Scientist: The target is a Rieske 2Fe-2S domain-containing protein from Acidobacteriota, possibly just one domain: MVRVTTLTSLPPGTMIPATIDGKDLVICNDQGTVHAFDGLCPHRNGPLWQGNFVDGRIVCPWHAWEFRCDKGCLDYNSDITLTRYPVVIQGDDVFVDA

The starting binder is a nanobody, numbered sequentially along its chain: QVQLQESGGGLVQAGGSLRLSCAASGTTISDSTLGWYRQAPGKEREFVAAILDDRYIFYADSVKGRFTISRDNAKNTVYLQMNSLKPEDTAVYYCAVKTFDTSLREYYAYWGQGTQVTVSS

In silico complex, binder last:
């Protein structure tokens, strides 16, 4: 488990990048619940950490593919998923197991 | 300025067909995610169909096999062919054009005003 941020630095409705062992991740807070995903878009490996976070959706900067933070899947088709990593919150600290 | 205008809605009997059009101006649809959404009274807006980057087409399970999304880039227009219509398809249908501006690092979603589709039994 690696501490990647604090809840203070990741308010609801925001997304941040993280790097663990050379893997680029996105960490999003959807309405108070924190999720962590692989940062590569399953379409063409677009860098999700360079995109936007809008209304609970991670938006890829290459082709505007939209992934739900809460479900870890494409907004248009739940069969297309992001790799999810476990998240543990202790106090204000956010830990991710990638 | 970006404008989207839906047309082709109306009243149709169950089993009938309609073709919706969405003409875009102020943006080019060829590089965008294009979608149709619908909203019935008292319900949240729901996904119907999308074309992602001209190659990937998705449909909601409730419309698969009955609806076909398509585009004409020369006319800057997206279409929804709706066949075998059911009363449950009654809704206001909205088109959406969604894009990411890499120079500004900003996401934009543009919506039309909607067109009513009413399917009577």
């Amino acid at each position: 488990m690696v501490r990647v941020t604090t809840l203070t630095s990741l308010p609801p409705g925001t997304m941040i990048p993280a790097t663990i062992d050379g893997k680029d991740l996105v960490i999003c807070n959807d309405q108070g619940t924190v999720h962590a995903f692989d940062g590569l878009c399953p379409h063409r490996n677009g860098p999700l950490w360079q995109g936007n976070f809008v209304d609970g959706r991670i938006v890829c900067p290459w082709h505007a593919w939209e992934f739900r933070c809460d479900k870890g899947c494409l907004d248009y088709n739940s069969d297309i998923t992001l790799t999810r990593y476990p998240v543990v919150i202790q106090g204000d600290d956010v830990f991710v197991d990638a | 300025q970006v404008q989207l205008q839906e047309s082709g809605g109306g009243l149709v009997q169950a089993g009938g067909s309609l073709r919706l059009s969405c003409a875009a101006s102020g943006t080019t649809i060829s590089d965008s995610t294009l979608g149709w959404y619908r909203q019935a009274p008292g319900k949240e807006r729901e996904f119907v169909a999308a074309i992602l980057d001209d190659r990937y087409i998705f449909y909601a399970d409730s419309v698969k096999g009955r609806f076909t999304i398509s585009r004409d880039n020369a006319k800057n227009t997206v279409y929804l062919q709706m066949n075998s219509l059911k009363p449950e398809d009654t809704a206001v249908y909205y088109c959406a054009v969604k894009t990411f501006d890499t120079s500004l690092r900003e996401y934009y979603a543009y919506w039309g005003q909607g067109t009513q589709v009413t399917v009577s039994s």

How does it sit?

Colleague: All the structures and outcomes here are computed, not measured. The binder's CDR2 lays Leu52, Tyr56 and Phe58 over a patch formed by target Trp65, Leu74 and Tyr76. Framework Phe47 also touches Tyr76, and CDR1's Thr33 hydrogen-bonds to the backbone of target His63. In CDR3, Lys98 forms a salt bridge with target Glu66, while Phe100, Arg105 and Tyr107 gather around target Gln50, Asn52, Val59 and Pro61.

Scientist: Where does Phe100Tyr + Arg105Gly + Glu106Arg + Tyr107Leu stand relative to that parent sequence?

Colleague: Far behind in predicted binding. No reliable pose emerges, so the new contacts are unknown. These CDR3 substitutions alter both the ring on target Pro61 and the side chain bonding to target Gln50, and none can be blamed individually.

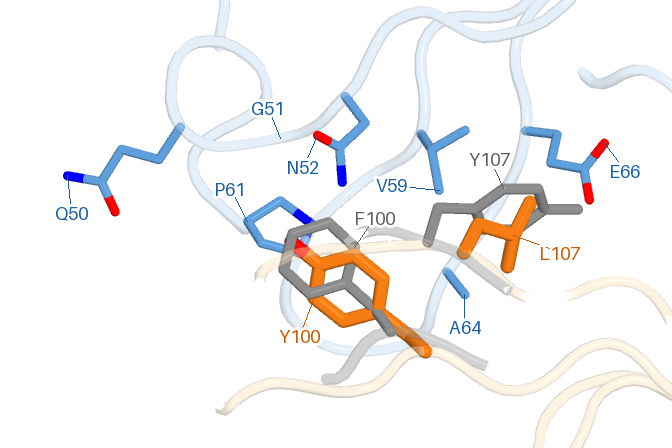
Phe100Tyr and Tyr107Leu near target Asn52, Pro61 and Glu66, with old side chains gray, new ones orange and target residues blue. Dashes in these pictures mark polar contacts in a single prediction; a bond that most other predictions lack is treated as absent in the text.

Scientist: Would dropping Leu52Phe + Phe100Trp + Arg105Phe + Glu106Asp mean missing a better binder?

Colleague: No, predicted binding declines steeply. The mutant has no dependable placement. Larger rings at binder positions 52 and 100 might crowd the surface, and Phe105 lacks arginine's hydrogen-bonding side chain, but those are only possibilities.

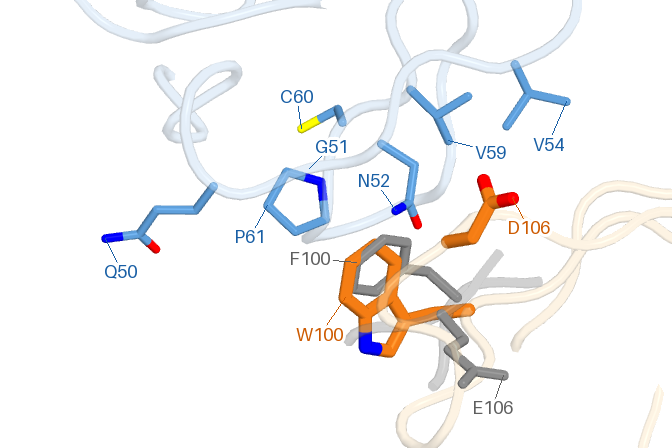
Phe100Trp and Glu106Asp, overlaid on the parent's pose, near target Gly51, Asn52 and Pro61.

Scientist: How does Leu52Ile + Tyr56Ile + Arg105Ile + Tyr107Asp alter recognition?

Colleague: Predicted recognition worsens greatly. The binding geometry is uncertain. Binder Tyr56 covers target His43 and Trp65 in the parent, and Tyr107 covers Val54, Val59 and Glu66. Both rings go, and Asp107 could bring a negative charge unfavorably close to that glutamate.

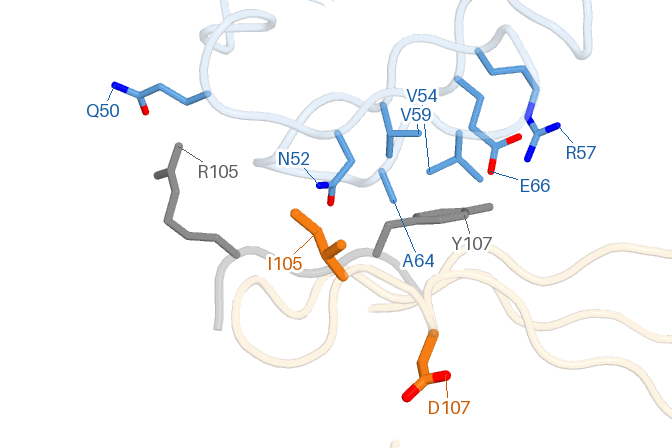
Tyr107Asp and Arg105Ile, overlaid on the parent's pose, near target Gln50, Val59 and Glu66.

Scientist: What does Thr99Tyr + Phe100Leu do to affinity?

Colleague: It sharply reduces predicted affinity. Binder Thr99 only grazes target Ala64, while Phe100 rests on Gly51, Asn52 and Pro61. Added bulk at 99 or the lost ring at 100 could be responsible, but there is no trustworthy pose to consult.

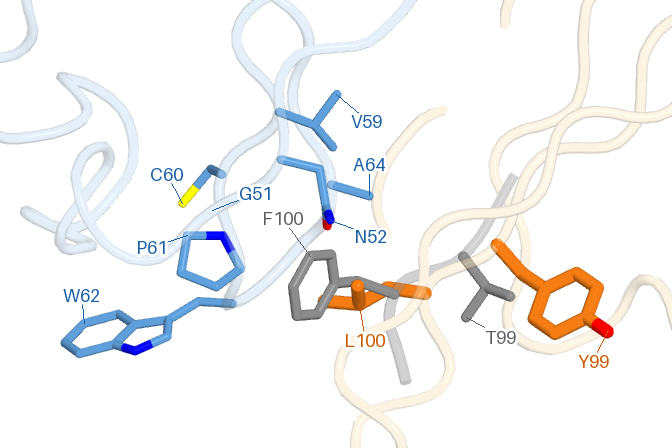
Phe100Leu and Thr99Tyr near target Gly51, Pro61 and Ala64.

Scientist: Where does Thr33Val + Tyr107Leu stand?

Colleague: Ahead in predicted binding, so it becomes the parent sequence. Binder Val33 gives up threonine's hydrogen bond to target His63, but touches Ala64 as well as Tyr76. Leu107 keeps contact with target Val59 and Glu66 while losing tyrosine's hydrogen bonds. Nonpolar side chains may suit these spots, although the credit belongs to the pair.

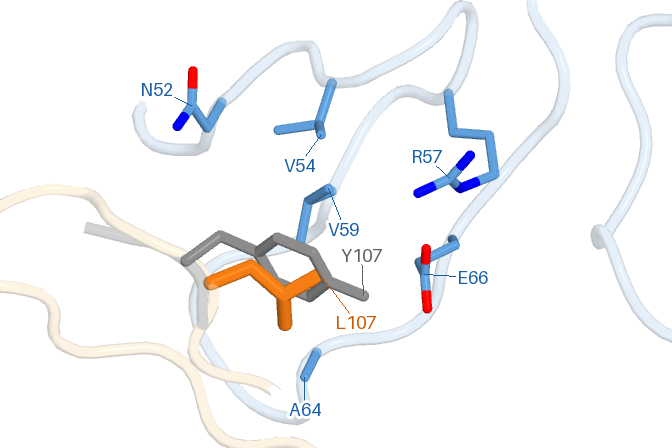
Tyr107Leu near target Asn52, Val59 and Glu66.

Scientist: Would I miss a better binder by skipping Asp54Glu?

Colleague: No, it is predicted to bind about the same, and the parent stays. Neither acid makes a lasting target contact from this CDR2 position, so an extra methylene presumably matters little.

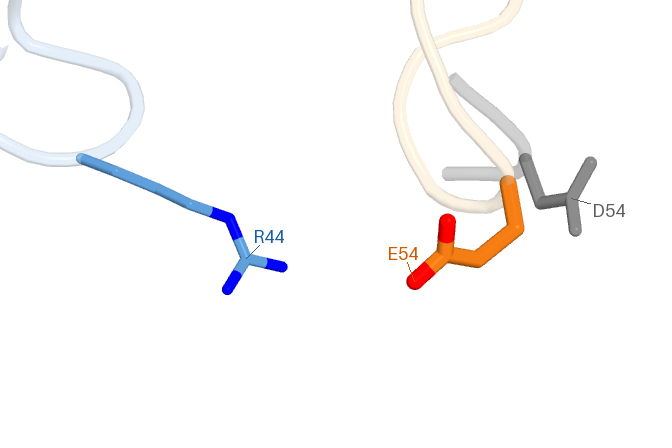
Asp54Glu shown with target Arg44.

Scientist: How does Tyr56Lys + Lys98Arg + Glu106Asp + Leu107Ile affect recognition?

Colleague: It gets much worse in the predictions. No convincing pose is found. Three substitutions look conservative, though they reshape CDR3 around target Glu66. The other puts a charge where binder Tyr56 meets target Trp65 and Ile80, plausibly a poor match for that nonpolar surface.

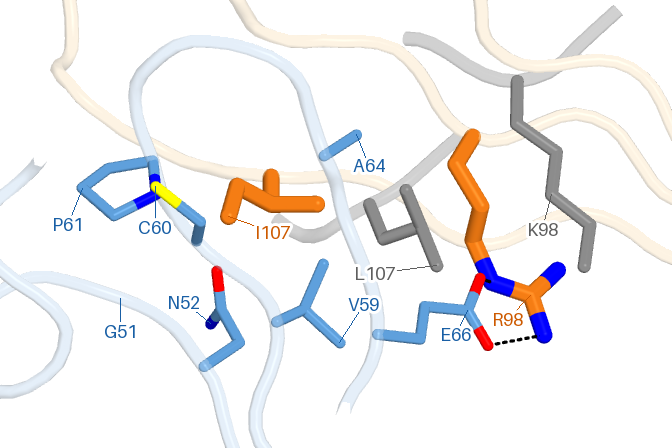
Leu107Ile and Lys98Arg near target Val59, Ala64 and Glu66.

Scientist: What happens to affinity with Arg105Tyr?

Colleague: Predicted affinity falls a long way. In this parent, binder Arg105 hydrogen-bonds to the backbone of target Trp49, Gln50 and Gly51 and leans on Gln50. Tyrosine retains only the bond from its own backbone to target Asn52. Arginine's flexible reach and multiple donors probably suit that run of carbonyls better than a rigid ring does.

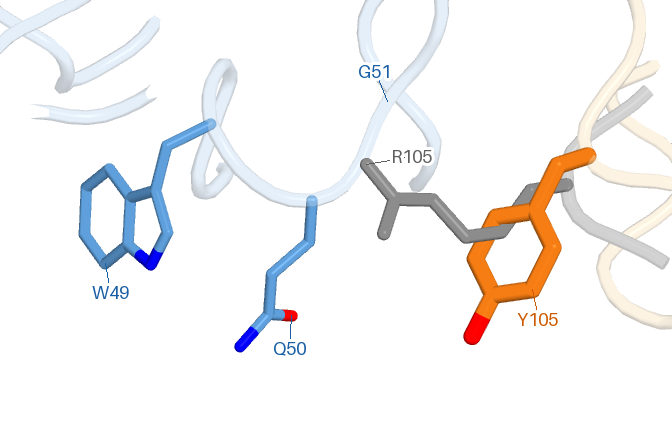
Arg105Tyr beside target Trp49, Gln50 and Gly51.

Scientist: How does Leu52Tyr + Tyr56Phe + Phe58Asn + Leu107Phe compare with the parent sequence?

Colleague: It comes out ahead in predicted binding, and all four carry forward. Binder Tyr52 keeps leucine's contacts with target Trp65 and Leu74 and adds a hydrogen bond to the Asp75 backbone. Phe56 also lies on Trp65 and Leu74. Asn58 trades broad packing for hydrogen bonds to target Asn77 and the Tyr76 backbone, and framework Tyr37 now touches Tyr76. Phe107 extends leucine's footprint to target Asn52 and Ala64, with a backbone bond to Asn52. The individual contributions cannot be separated here.

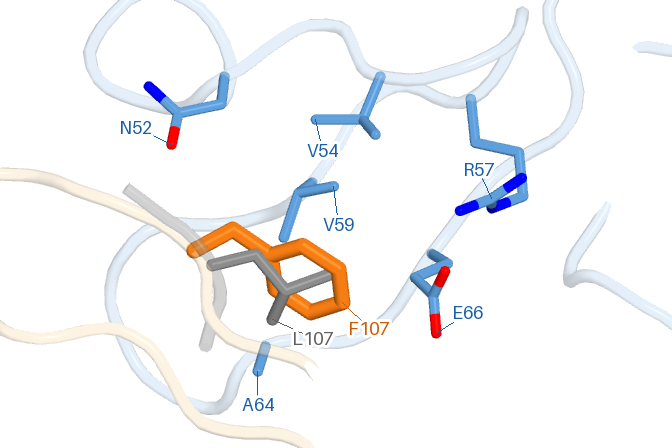
Leu107Phe near target Asn52, Val59, Ala64 and Glu66.

Scientist: Would leaving out Arg55Phe + Asn58His + Arg105His + Phe107Tyr cost me a better binder?

Colleague: No, predicted binding is far weaker. Phe55 removes a like-charge pairing with target Arg44 but finds no stable contact, and Tyr107 adds a hydrogen bond to target Glu66. Meanwhile, His58 loses the bond to target Asn77, and His105 only brushes Gln50 and Asn52, where arginine bonds to both. Those losses may outweigh any gains.

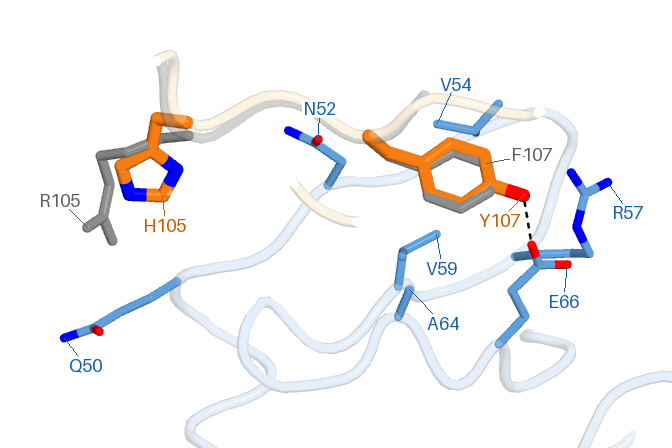
Phe107Tyr and Arg105His near target Gln50, Asn52 and Glu66.

Scientist: How does Ala50Val change recognition?

Colleague: Predicted recognition improves, making this the new parent sequence. In CDR2, Ala50 has no steady contact at this stage, and valine only just reaches target Tyr76. Nearby, binder Tyr52 now rests on Tyr76 and bonds to its backbone, and its bond to Asp75 moves from backbone to side chain. Some packing by binder Phe56 and Asn58 is lost. Valine may help indirectly, by positioning Tyr52.

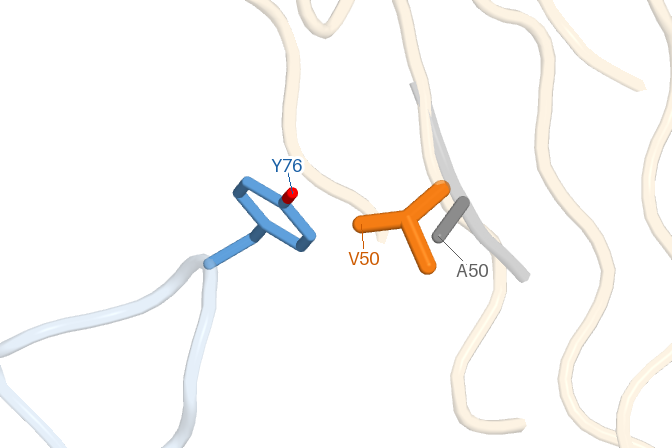
Ala50Val beside target Tyr76.

Scientist: What does Tyr52Met + Phe100Asn do to affinity?

Colleague: It greatly lowers predicted affinity. Binder Met52 still covers target Trp65, Leu74 and Tyr76, but loses tyrosine's hydrogen bonds. Asn100 gains bonds to the backbone of target Cys60 and Pro61 while leaving Gly51 and Asn52, and binder Phe107 loses its bond to Asn52. The new polar contacts apparently cannot compensate.

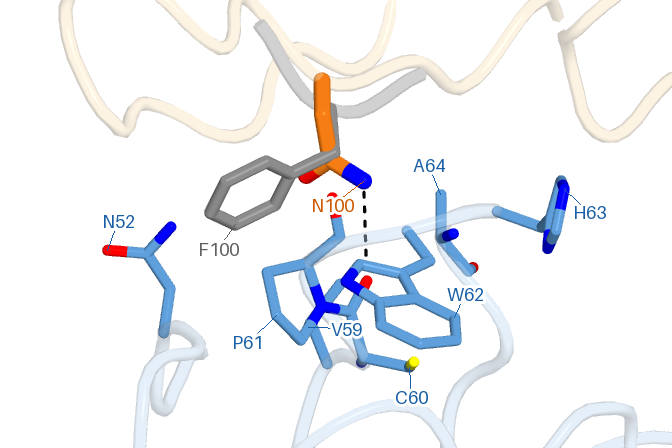
Phe100Asn near target Cys60, Pro61 and Ala64.

Scientist: Where does Asp31Gly stand against the parent?

Colleague: Far behind in predicted binding. This CDR1 residue hardly touches target His63 either way, so its own contacts do not explain the drop. Binder Tyr52 does lose its hold on target Tyr76 and bonds to the Asp75 backbone instead of the side chain. Glycine might loosen the loop and disturb its neighbors.

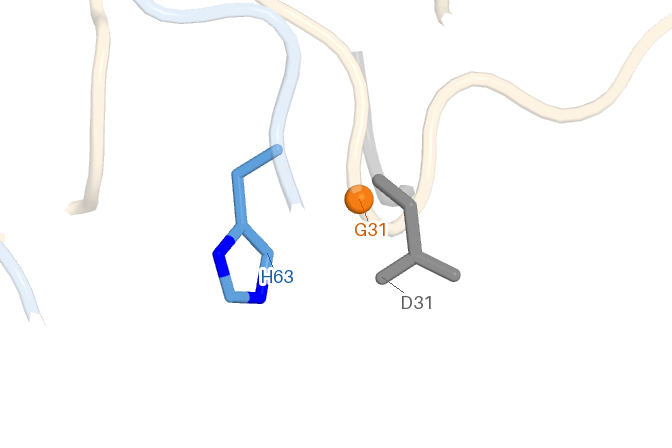
Asp31Gly beside target His63.

Scientist: Would passing over Tyr52Met alone mean missing a better binder?

Colleague: No, predicted binding drops heavily. Methionine touches the same three hydrophobic target residues as tyrosine, but the hydrogen bonds to Asp75 and Tyr76 disappear, as does binder Tyr37's contact with Tyr76. Binder Val50 and Lys98 pick up contacts with Tyr76, yet that seems insufficient. Position 52 appears to need a hydrogen-bonding tip as well as packing.

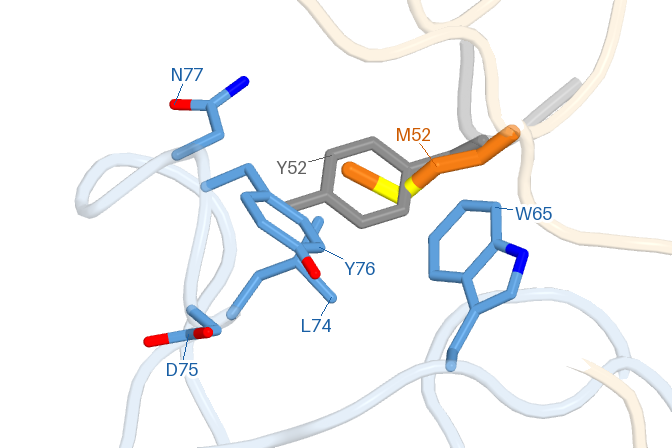
Tyr52Met near target Trp65, Leu74, Asp75 and Tyr76.

Scientist: How does Phe100Pro + Arg105Leu alter recognition?

Colleague: Recognition is predicted to worsen severely. The mutant cannot be placed with confidence. Proline removes the aromatic face on target Gly51 and Pro61 and constrains CDR3, which might also disturb the backbone bond from binder position 105 to target Asn52. Leucine's share is unclear.

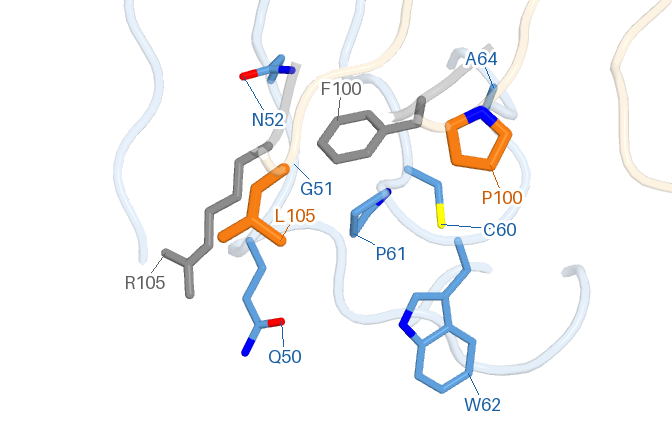
Phe100Pro and Arg105Leu near target Gln50, Asn52 and Pro61.

Scientist: And affinity with Phe100Trp alone?

Colleague: Predicted affinity goes down. Tryptophan keeps phenylalanine's contacts with target Gly51, Asn52 and Pro61, and adds a hydrogen bond to the Pro61 backbone. However, binder Tyr52 loses its contacts with target Tyr76 and reverts to the Asp75 backbone. The larger ring may shift the whole binder slightly.

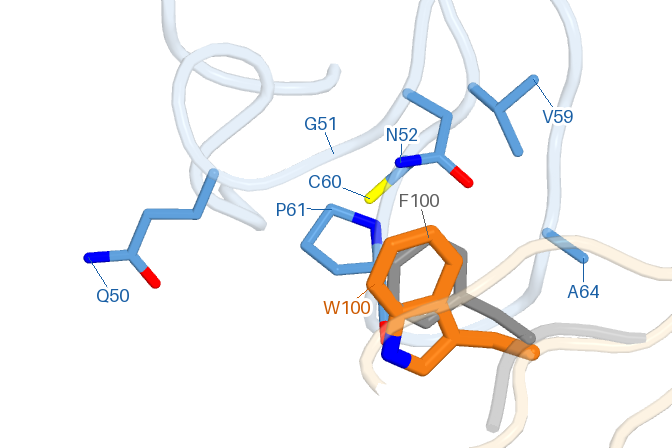
Phe100Trp near target Gly51, Asn52 and Pro61.

Scientist: Where does Phe107Tyr stand by itself?

Colleague: Behind the parent in predicted binding. Tyrosine gains a hydrogen bond to target Glu66 and exchanges contact with Ala64 for Val54. The contacts give no clear reason for the decline, though partly burying a hydroxyl could cost more than its bond repays.

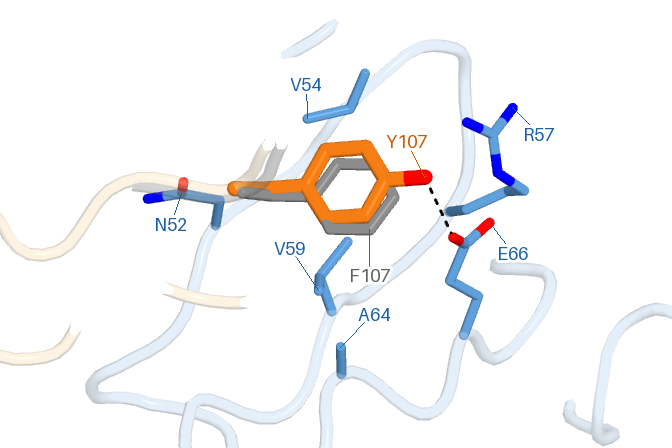
Phe107Tyr near target Val54, Val59, Ala64 and Glu66.

Scientist: Which design is best overall?

Colleague: The one carrying Thr33Val + Ala50Val + Leu52Tyr + Tyr56Phe + Phe58Asn + Tyr107Phe. It has a confidently modelled interface and is predicted to bind far better than the start: QVQLQESGGGLVQAGGSLRLSCAASGTTISDSVLGWYRQAPGKEREFVAVIYDDRFINYADSVKGRFTISRDNAKNTVYLQMNSLKPEDTAVYYCAVKTFDTSLREFYAYWGQGTQVTVSS

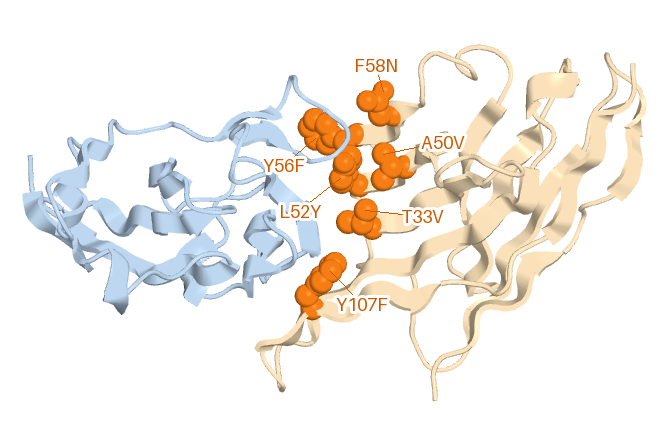
The final complex, with the target pale blue, the binder pale orange and side chains that differ from the start as orange spheres.

Scientist: So what does this target want from a binder?

Colleague: The predictions favor covering two neighboring patches. On target Trp65, Leu74 and Tyr76, they favor binder Tyr52 for both packing and hydrogen bonds, with valine at 50 in support. Framework Tyr37 and Phe47 also meet Tyr76. Nonpolar Val33 and Phe56 and polar Asn58 complete this side, though each arrives only in combination.

Around target Asn52, Val59 and Pro61, they favor phenylalanine at binder positions 100 and 107, with Lys98 paired to target Glu66. Arginine is worth retaining at 105, even though its only steady contact in the final design comes from its backbone. Binder position 54 accepts either acid.

The predictions argue against glycine at 31, methionine at 52, tryptophan at 100 and tyrosine at 105 or 107. They also caution against choosing a substitution just for an extra hydrogen bond, since Trp100 and Tyr107 each add one and still weaken predicted binding.